# Nanobody variants against a Methylobacterium DUF6894 protein

A phenylalanine sits in a loop at the binding site of the target, a DUF6894 domain-containing protein from Methylobacterium. The site also takes in strand residues and a helical surface that mixes hydrophobic and charged side chains. All structures and binding outcomes described here are computational predictions, not measurements.

Target sequence: MARYFFDIHNSKFSSRDTRGQECVGPDAVSECALRLLCDVARERPLEHMHSRLGATVRDESDDVVLTATVTLSTTWLDAA

Starting nanobody: QVQLVESGGGLVQPGGSLRLSCAASRSLNEIQVVGWYRQAPGKERESVASHTRFSSPEYADSVKGRFTISRDNAKNTVYLQMNSLKPEDTAVYYCTTQEILTGEDSWGQGTQVTVSS

Structure prediction before any mutation:
């Protein structure tokens, strides 16, 4: 099990993960990052509308190993 | 800012049990870390238990095996189950959270736990 650090950001905020978390399995890091972002987005979807929620994942050597992005948008179709 | 309200403290005899509750004003899905700290008279505040989303809970050595942190996401509530209480556990207990997006810490006002004969 390896420890990864999930730095979260959008256009207004950025936070550095100093604790880290252990992820299990070869695809687990990508799933952890996406689940974290999706949980934030689904709780307040209108606050995150037209905004990029991003994660920058670092390993124990402080190297970036993965990035993840979630965006939410809706479009009304009766504008003509 | 997340608002936190603790409850469940009180007076208990040695060997007894208490369950502390901490109601959060926002969804725990927006929270990276939940935790409990305590401060005894004349001592510095110390971490008792913490739980980061994808990891196992962590405990201070002095409470390991006796205390259990848990959460109920449906109720936006964090718990601390305290078993086999000792006089040394007497303190004000604080609930804490750290938000995912901002990284900001929030603290409750604390609840008193007193363990004495």
């Amino acid at each position: 099990m390896a420890r990864y650090f999930f730095d979260i950001h959008n256009s207004k905020f950025s936070s550095r993960d100093t604790r880290g978390q252990e992820c299990v399995g070869p695809d687990a890091v990508s799933e952890c990052a996406l689940r974290l972002l999706c949980d934030v987005a689904r709780e307040r979807p209108l606050e995150h509308m037209h905004s990029r929620l991003g994660a920058t994942v670092r390993d124990e050597s402080d190297d970036v190993v993965l990035t993840a992005t979630v965006t939410l948008s809706t479009t009304w179709l009766d504008a003509a | 800012q997340v608002q936190l309200v603790e409850s469940g403290g009180g007076l208990v005899q040695p060997g007894g049990s208490l369950r502390l509750s901490c109601a959060a004003s926002r969804s725990l899905n927006e929270i990276q870390v939940v935790g409990w700290y305590r401060q005894a008279p004349g001592k510095e505040r110390e971490s008792v238990a913490s739980h980061t989303r994808f990891s196992s809970p962590e405990y201070a050595d002095s409470v390991k095996g006796r205390f259990t942190i848990s959460r109920d996401n449906a109720k936006n509530t964090v718990y601390l189950q305290m078993n086999s209480l000792k006089p040394e556990d007497t303190a004000v207990y604080y609930c804490t959270t750290q938000e995912i997006l901002t990284g900001e810490d929030s603290w409750g006002q604390g609840t008193q736990v007193t363990v004495s004969s």

Numbering runs sequentially along each chain, with no antibody scheme. Mutations always refer to the binder, and each variant is built on and compared with the incumbent, the best design so far.

At the start, the binder's CDR1 lies against target D39, E43, R44 and R19. CDR2 meets target Q21 and the helical residues C32, L36 and D39, while CDR3 covers target I8, F13, S15, L36 and V40.

## 1. N29G/V33M/T102G

N29G/V33M/T102G appears to impair predicted binding to the target. Binder N29 packs on target D39 and E43 and hydrogen-bonds to E43, whereas glycine only grazes D39. M33 loosens the contact with target R19, and G102 gives up target F13. Binder L101 gains target I8, but CDR2 loses hydrogen bonds to target Q21 and E22. The cost cannot be assigned to any one mutation.

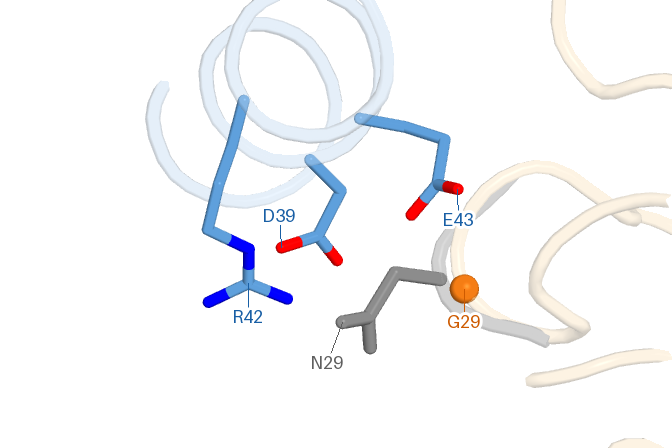
N29G near target D39, R42 and E43, with the old side chain in gray, the new in orange and target residues in blue. Dashes in these pictures mark polar contacts in a single prediction; the description keeps to bonds found in a majority of the models.

## 2. N29R/F54Y/E99D

With N29R/F54Y/E99D in place, predicted binding is weaker than for the incumbent. The model cannot place this variant reliably, so its contacts are unknown. In the incumbent, binder N29 bonds to target E43, F54 packs on target Q21, C32 and L36, and E99 has no steady partner. The three effects cannot be separated.

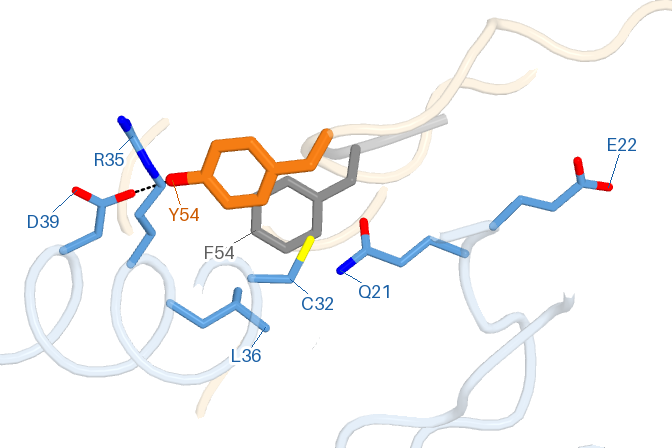
F54Y beside target Q21, C32, R35, L36 and D39.

## 3. S27Y

The computed effect of S27Y on binding, judged against the incumbent, is a reduction. Serine in CDR1 hydrogen-bonds to target E43, and the tyrosine variant has no dependable pose. Tyrosine also carries a hydroxyl, but perhaps holds it too far out to make the same bond.

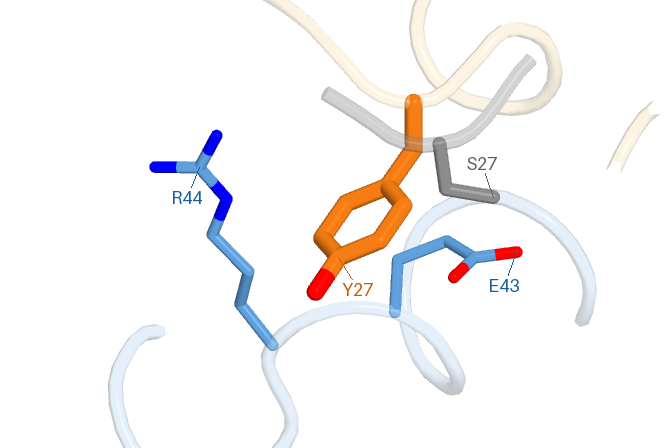
S27Y near target E43 and R44.

## 4. L101F

L101F appears to impair modelled binding severely. Leucine in CDR3 packs against target F13, and with phenylalanine the complex no longer settles into a clear arrangement. Both side chains are hydrophobic, so shape is the likelier problem: a broad, rigid ring may not fit where leucine does.

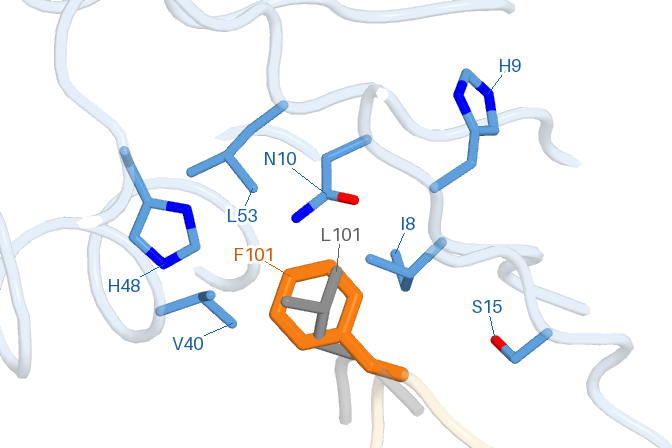
L101F among target I8, H9, N10, V40 and H48.

## 5. T102L

With T102L in place, binding is expected to be weaker than for the incumbent. Threonine also rests on target F13, and the leucine variant's position on the target is uncertain. Extra hydrophobic bulk beside an aromatic ring often helps, but this spot may suit a more compact side chain.

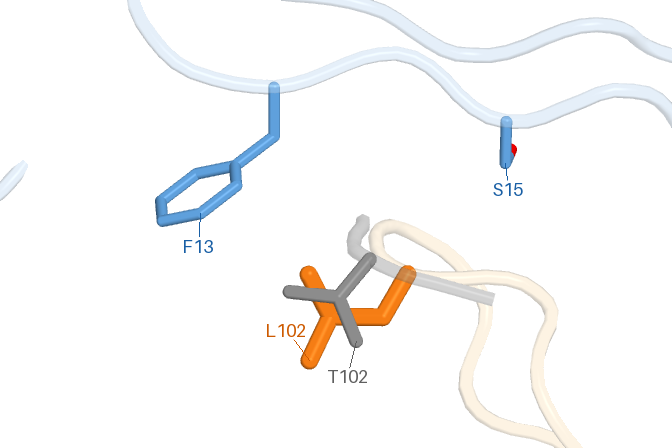
T102L beside target F13 and S15.

## 6. Q32R

The predicted effect of Q32R on binding is a large improvement. Glutamine in CDR1 only brushes target D17 and Q21. Arginine packs on D17, forms a salt bridge with it and hydrogen-bonds to the backbone of target F6. Its reach and positive charge probably turn a loose contact into an anchor.

Binder L101 also gains target H9, while binder N29 eases off target D39 and F54 loses its contacts with target Q21. Q32R is carried forward.

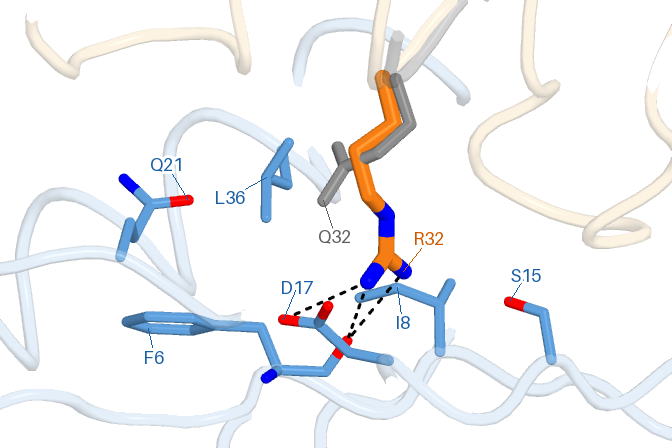
Q32R with target F6, D17, Q21 and L36.

## 7. F54Y

F54Y appears to improve predicted binding. Tyrosine keeps the ring's packing on target C32, R35 and L36, and adds a hydrogen bond to target D39. The hydroxyl plausibly suits this border between hydrophobic and acidic surface. Binder R32 also gains target Q21 and L36, although binder E30 moves close to the like-charged target E43.

F54Y is kept. It also featured in variant 2, with two other mutations and without Q32R, so a losing combination need not rule out its parts.

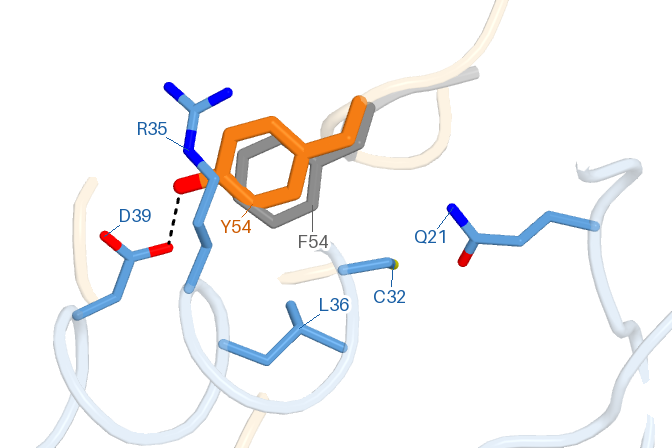
F54Y against target C32, R35, L36 and D39.

## 8. I100F

With I100F in place, computed binding is far weaker than for the incumbent. Isoleucine in CDR3 packs among target I8, L36 and V40, with a backbone hydrogen bond to target S15. The phenylalanine variant yields no trustworthy pose, possibly because the ring overfills this hydrophobic patch.

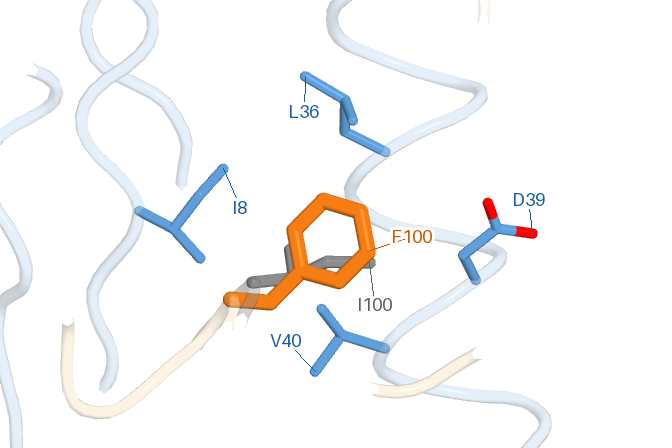
I100F among target I8, L36, D39 and V40.

## 9. R32I

The modelled effect of R32I on binding is a large reduction. Isoleucine retains the packing on target L36 but loses the salt bridge to target D17 and the hydrogen bonds to target F6 and Q21. Backbone bonds from binder R53 to target Q21 and binder L101 to target S15 disappear too. Together with variant 6, this suggests that arginine's charged tip supplies much of its value.

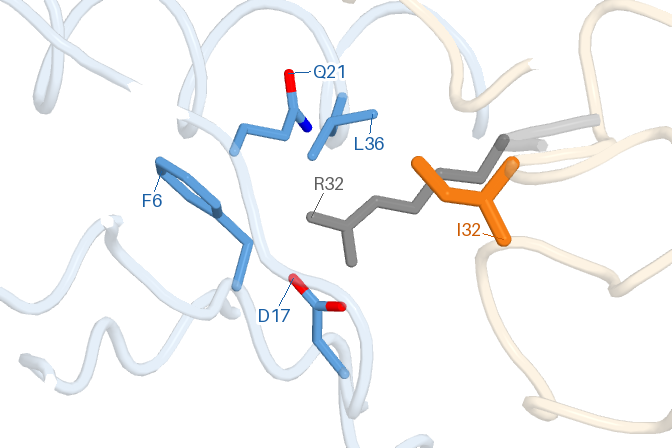
R32I near target F6, D17, Q21 and L36.

## 10. G103T

G103T appears to weaken binding in the prediction. Glycine in CDR3 lies lightly against target S15, and threonine packs on it. Binder R32 and L101 gain packing on target F6 and I8, respectively. However, L101 loses its backbone bond to S15, and binder T102 leaves target F13. The added side chain may nudge the loop out of position.

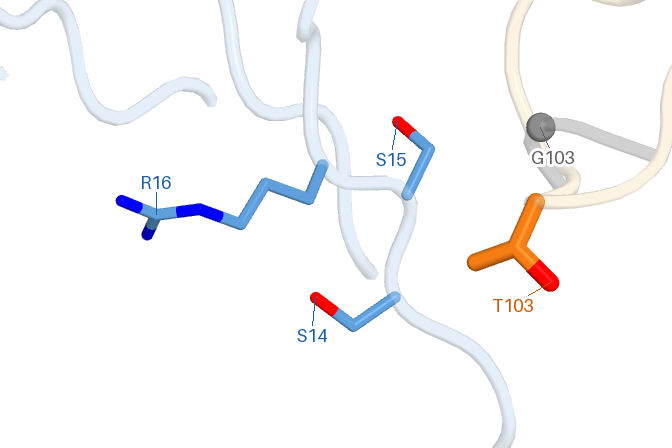
G103T beside target S14, S15 and R16.

## 11. I100L

With I100L in place, predicted binding falls far below the incumbent's. Leucine packs on target D39 and V40, abandoning isoleucine's contacts with target I8, L36 and S15. The binder seems to shift: T96, Q98 and D105 engage target R19, while S27 loses its bond to target E43, R32 its packing on target D17 and Y54 its packing on target C32. The two side chains are isomers, so the position of the branch probably matters.

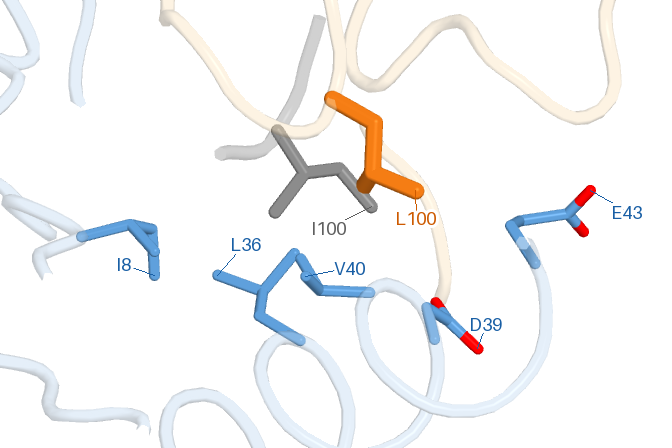
I100L near target I8, L36, D39, V40 and E43.

## 12. L101P

The expected effect of L101P on binding is a steep reduction. In this incumbent, leucine packs on target H9, N10, F13 and V40, and its backbone bonds to target S15. No reliable complex emerges with proline. It is shorter, lacks an amide hydrogen and constrains the loop, any of which could disrupt these contacts.

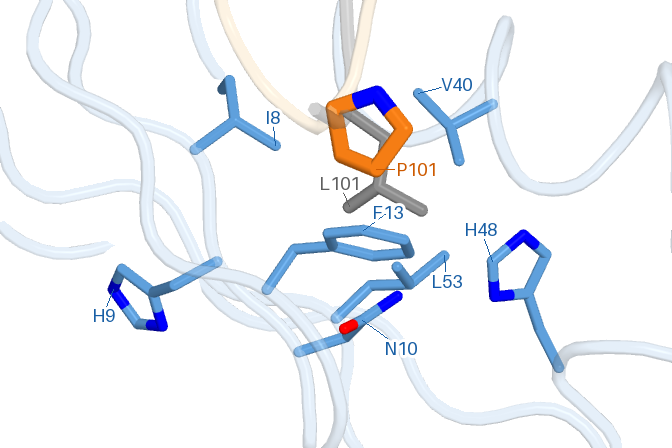
L101P among target H9, N10, F13 and V40.

## 13. Y54K

Y54K appears to impair computed binding sharply. Tyrosine's packing on target C32, R35 and L36 and its bond to target D39 all vanish, leaving lysine just skimming target Q21. Binder T52 gains target R19, but binder R32 loses target Q21 and L36. Lysine forms no salt bridge with D39, and a flexible charged chain seems a poor substitute for the ring.

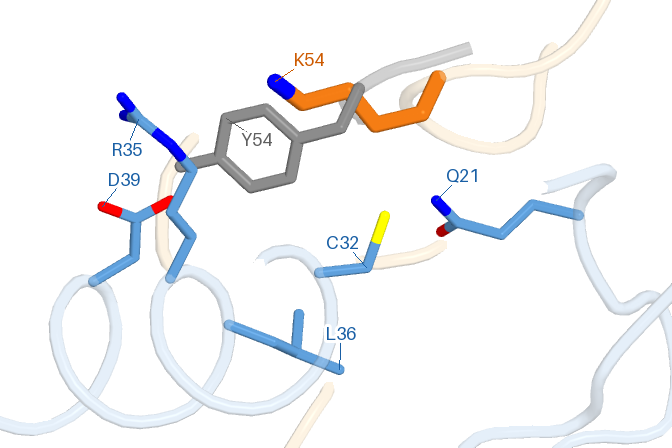
Y54K near target Q21, C32, R35, L36 and D39.

## 14. E30V/R53L/I100T

With E30V/R53L/I100T in place, predicted binding is stronger than for the incumbent. Binder V30 still packs on target E43 without placing a negative charge beside it, but gives up the salt bridge to target R44. Binder L53 keeps the backbone bond to target Q21 and the packing on target L36, shedding both a salt bridge to target D39 and a like-charge approach to target R42.

Binder T100, branched at the beta carbon like isoleucine, stays on target L36 and V40 but loses I8 and S15. Binder R32 loses its bond to target F6 and its packing on D17, though the salt bridge survives. Relief of repulsion may outweigh these losses, but no mutation is tested alone. All three are carried forward.

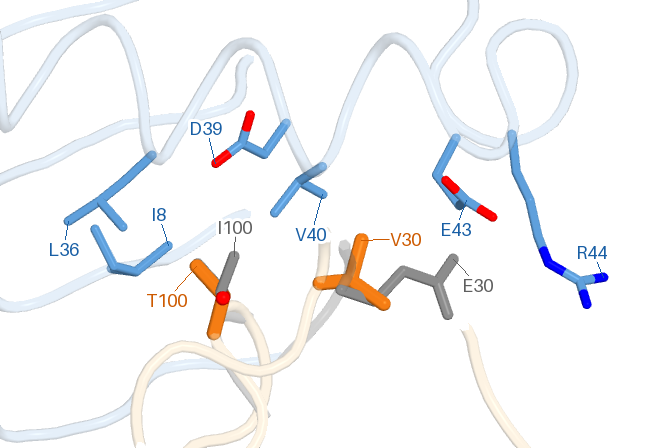
I100T and E30V with target I8, L36, V40, E43 and R44.

## 15. S27H/T52K/L101H

The predicted effect of S27H/T52K/L101H on binding is a large reduction. Binder S27 now has only a faint contact with target E43, T52 packs on target Q21, and L101 fills its niche beside target F13. The variant cannot be positioned with confidence. Losing leucine is a plausible cause given variants 4 and 12, but the other mutations may contribute.

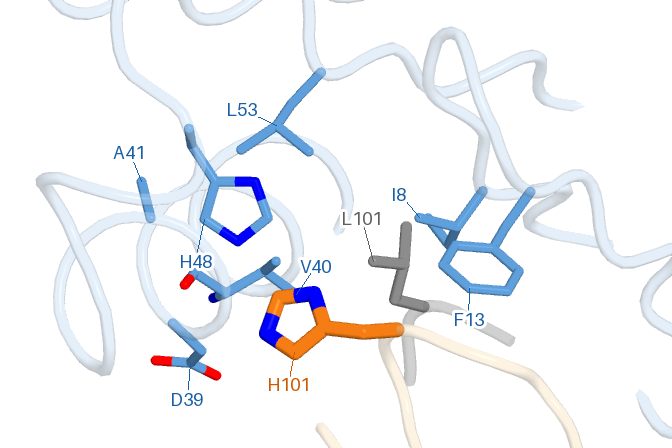
L101H, laid onto the earlier design's pose, with target I8, F13, V40 and H48.

## 16. N29G/S55A/L101R

N29G/S55A/L101R appears to impair modelled binding greatly. Binder position 29 remains marginal, and A55 gains packing on target Q21. Binder R101 keeps target F13 and V40 but loses H9, N10 and the S15 backbone bond. It forms a salt bridge with target E47 while approaching the like-charged target R44. Binder L53 also leaves target L36, and T102 leaves F13. Replacing leucine is again a likely, though unisolated, cause.

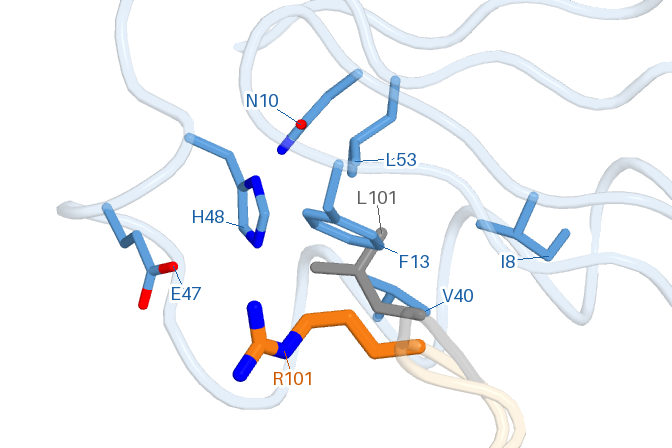
L101R with target N10, F13, V40, E47 and H48.

## The final design and what the target favors

The best design is variant 14, which carries E30V/Q32R/R53L/F54Y/I100T and is predicted to bind far better than the start, with a confidently modelled interface.

Final nanobody: QVQLVESGGGLVQPGGSLRLSCAASRSLNVIRVVGWYRQAPGKERESVASHTLYSSPEYADSVKGRFTISRDNAKNTVYLQMNSLKPEDTAVYYCTTQETLTGEDSWGQGTQVTVSS

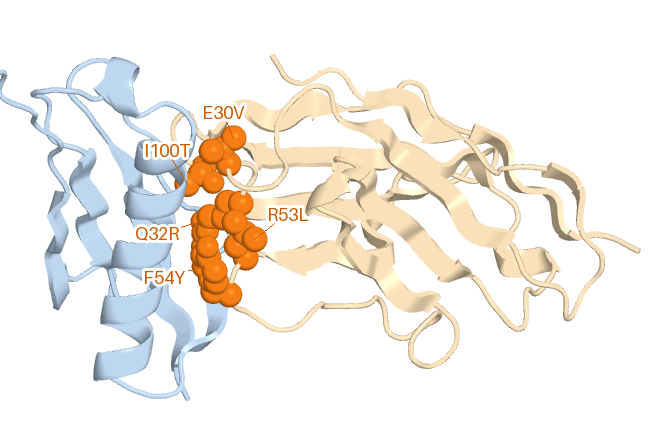
The final complex, with the target in pale blue, the binder in pale orange and side chains that differ from the start as orange spheres.

The predictions favor arginine at binder position 32 to pair with target D17 and bond to Q21. At position 54 they favor an aromatic ring on target C32, R35 and L36, preferably tyrosine with its hydroxyl reaching D39. Binder V33 and S50 on target R19, T52 on target Q21 and E58 on target R3 complete the polar side of the interface.

In CDR3, they favor a compact, beta-branched residue at 100 against target L36 and V40, and leucine at 101 against target H9, N10, F13 and V40. Threonine at 102 and glycine at 103 fare better than the alternatives tried. Uncharged residues at 30 and 53 seem to suit the helix's mixed charges, though that evidence comes from one combined variant.

The predictions argue against rings at 100 or 101, leucine at 100, proline at 101, extra bulk at 27, 102 or 103, and removing the arginine at 32 or the ring at 54. They also caution against counting on a new salt bridge when it comes at the expense of close packing.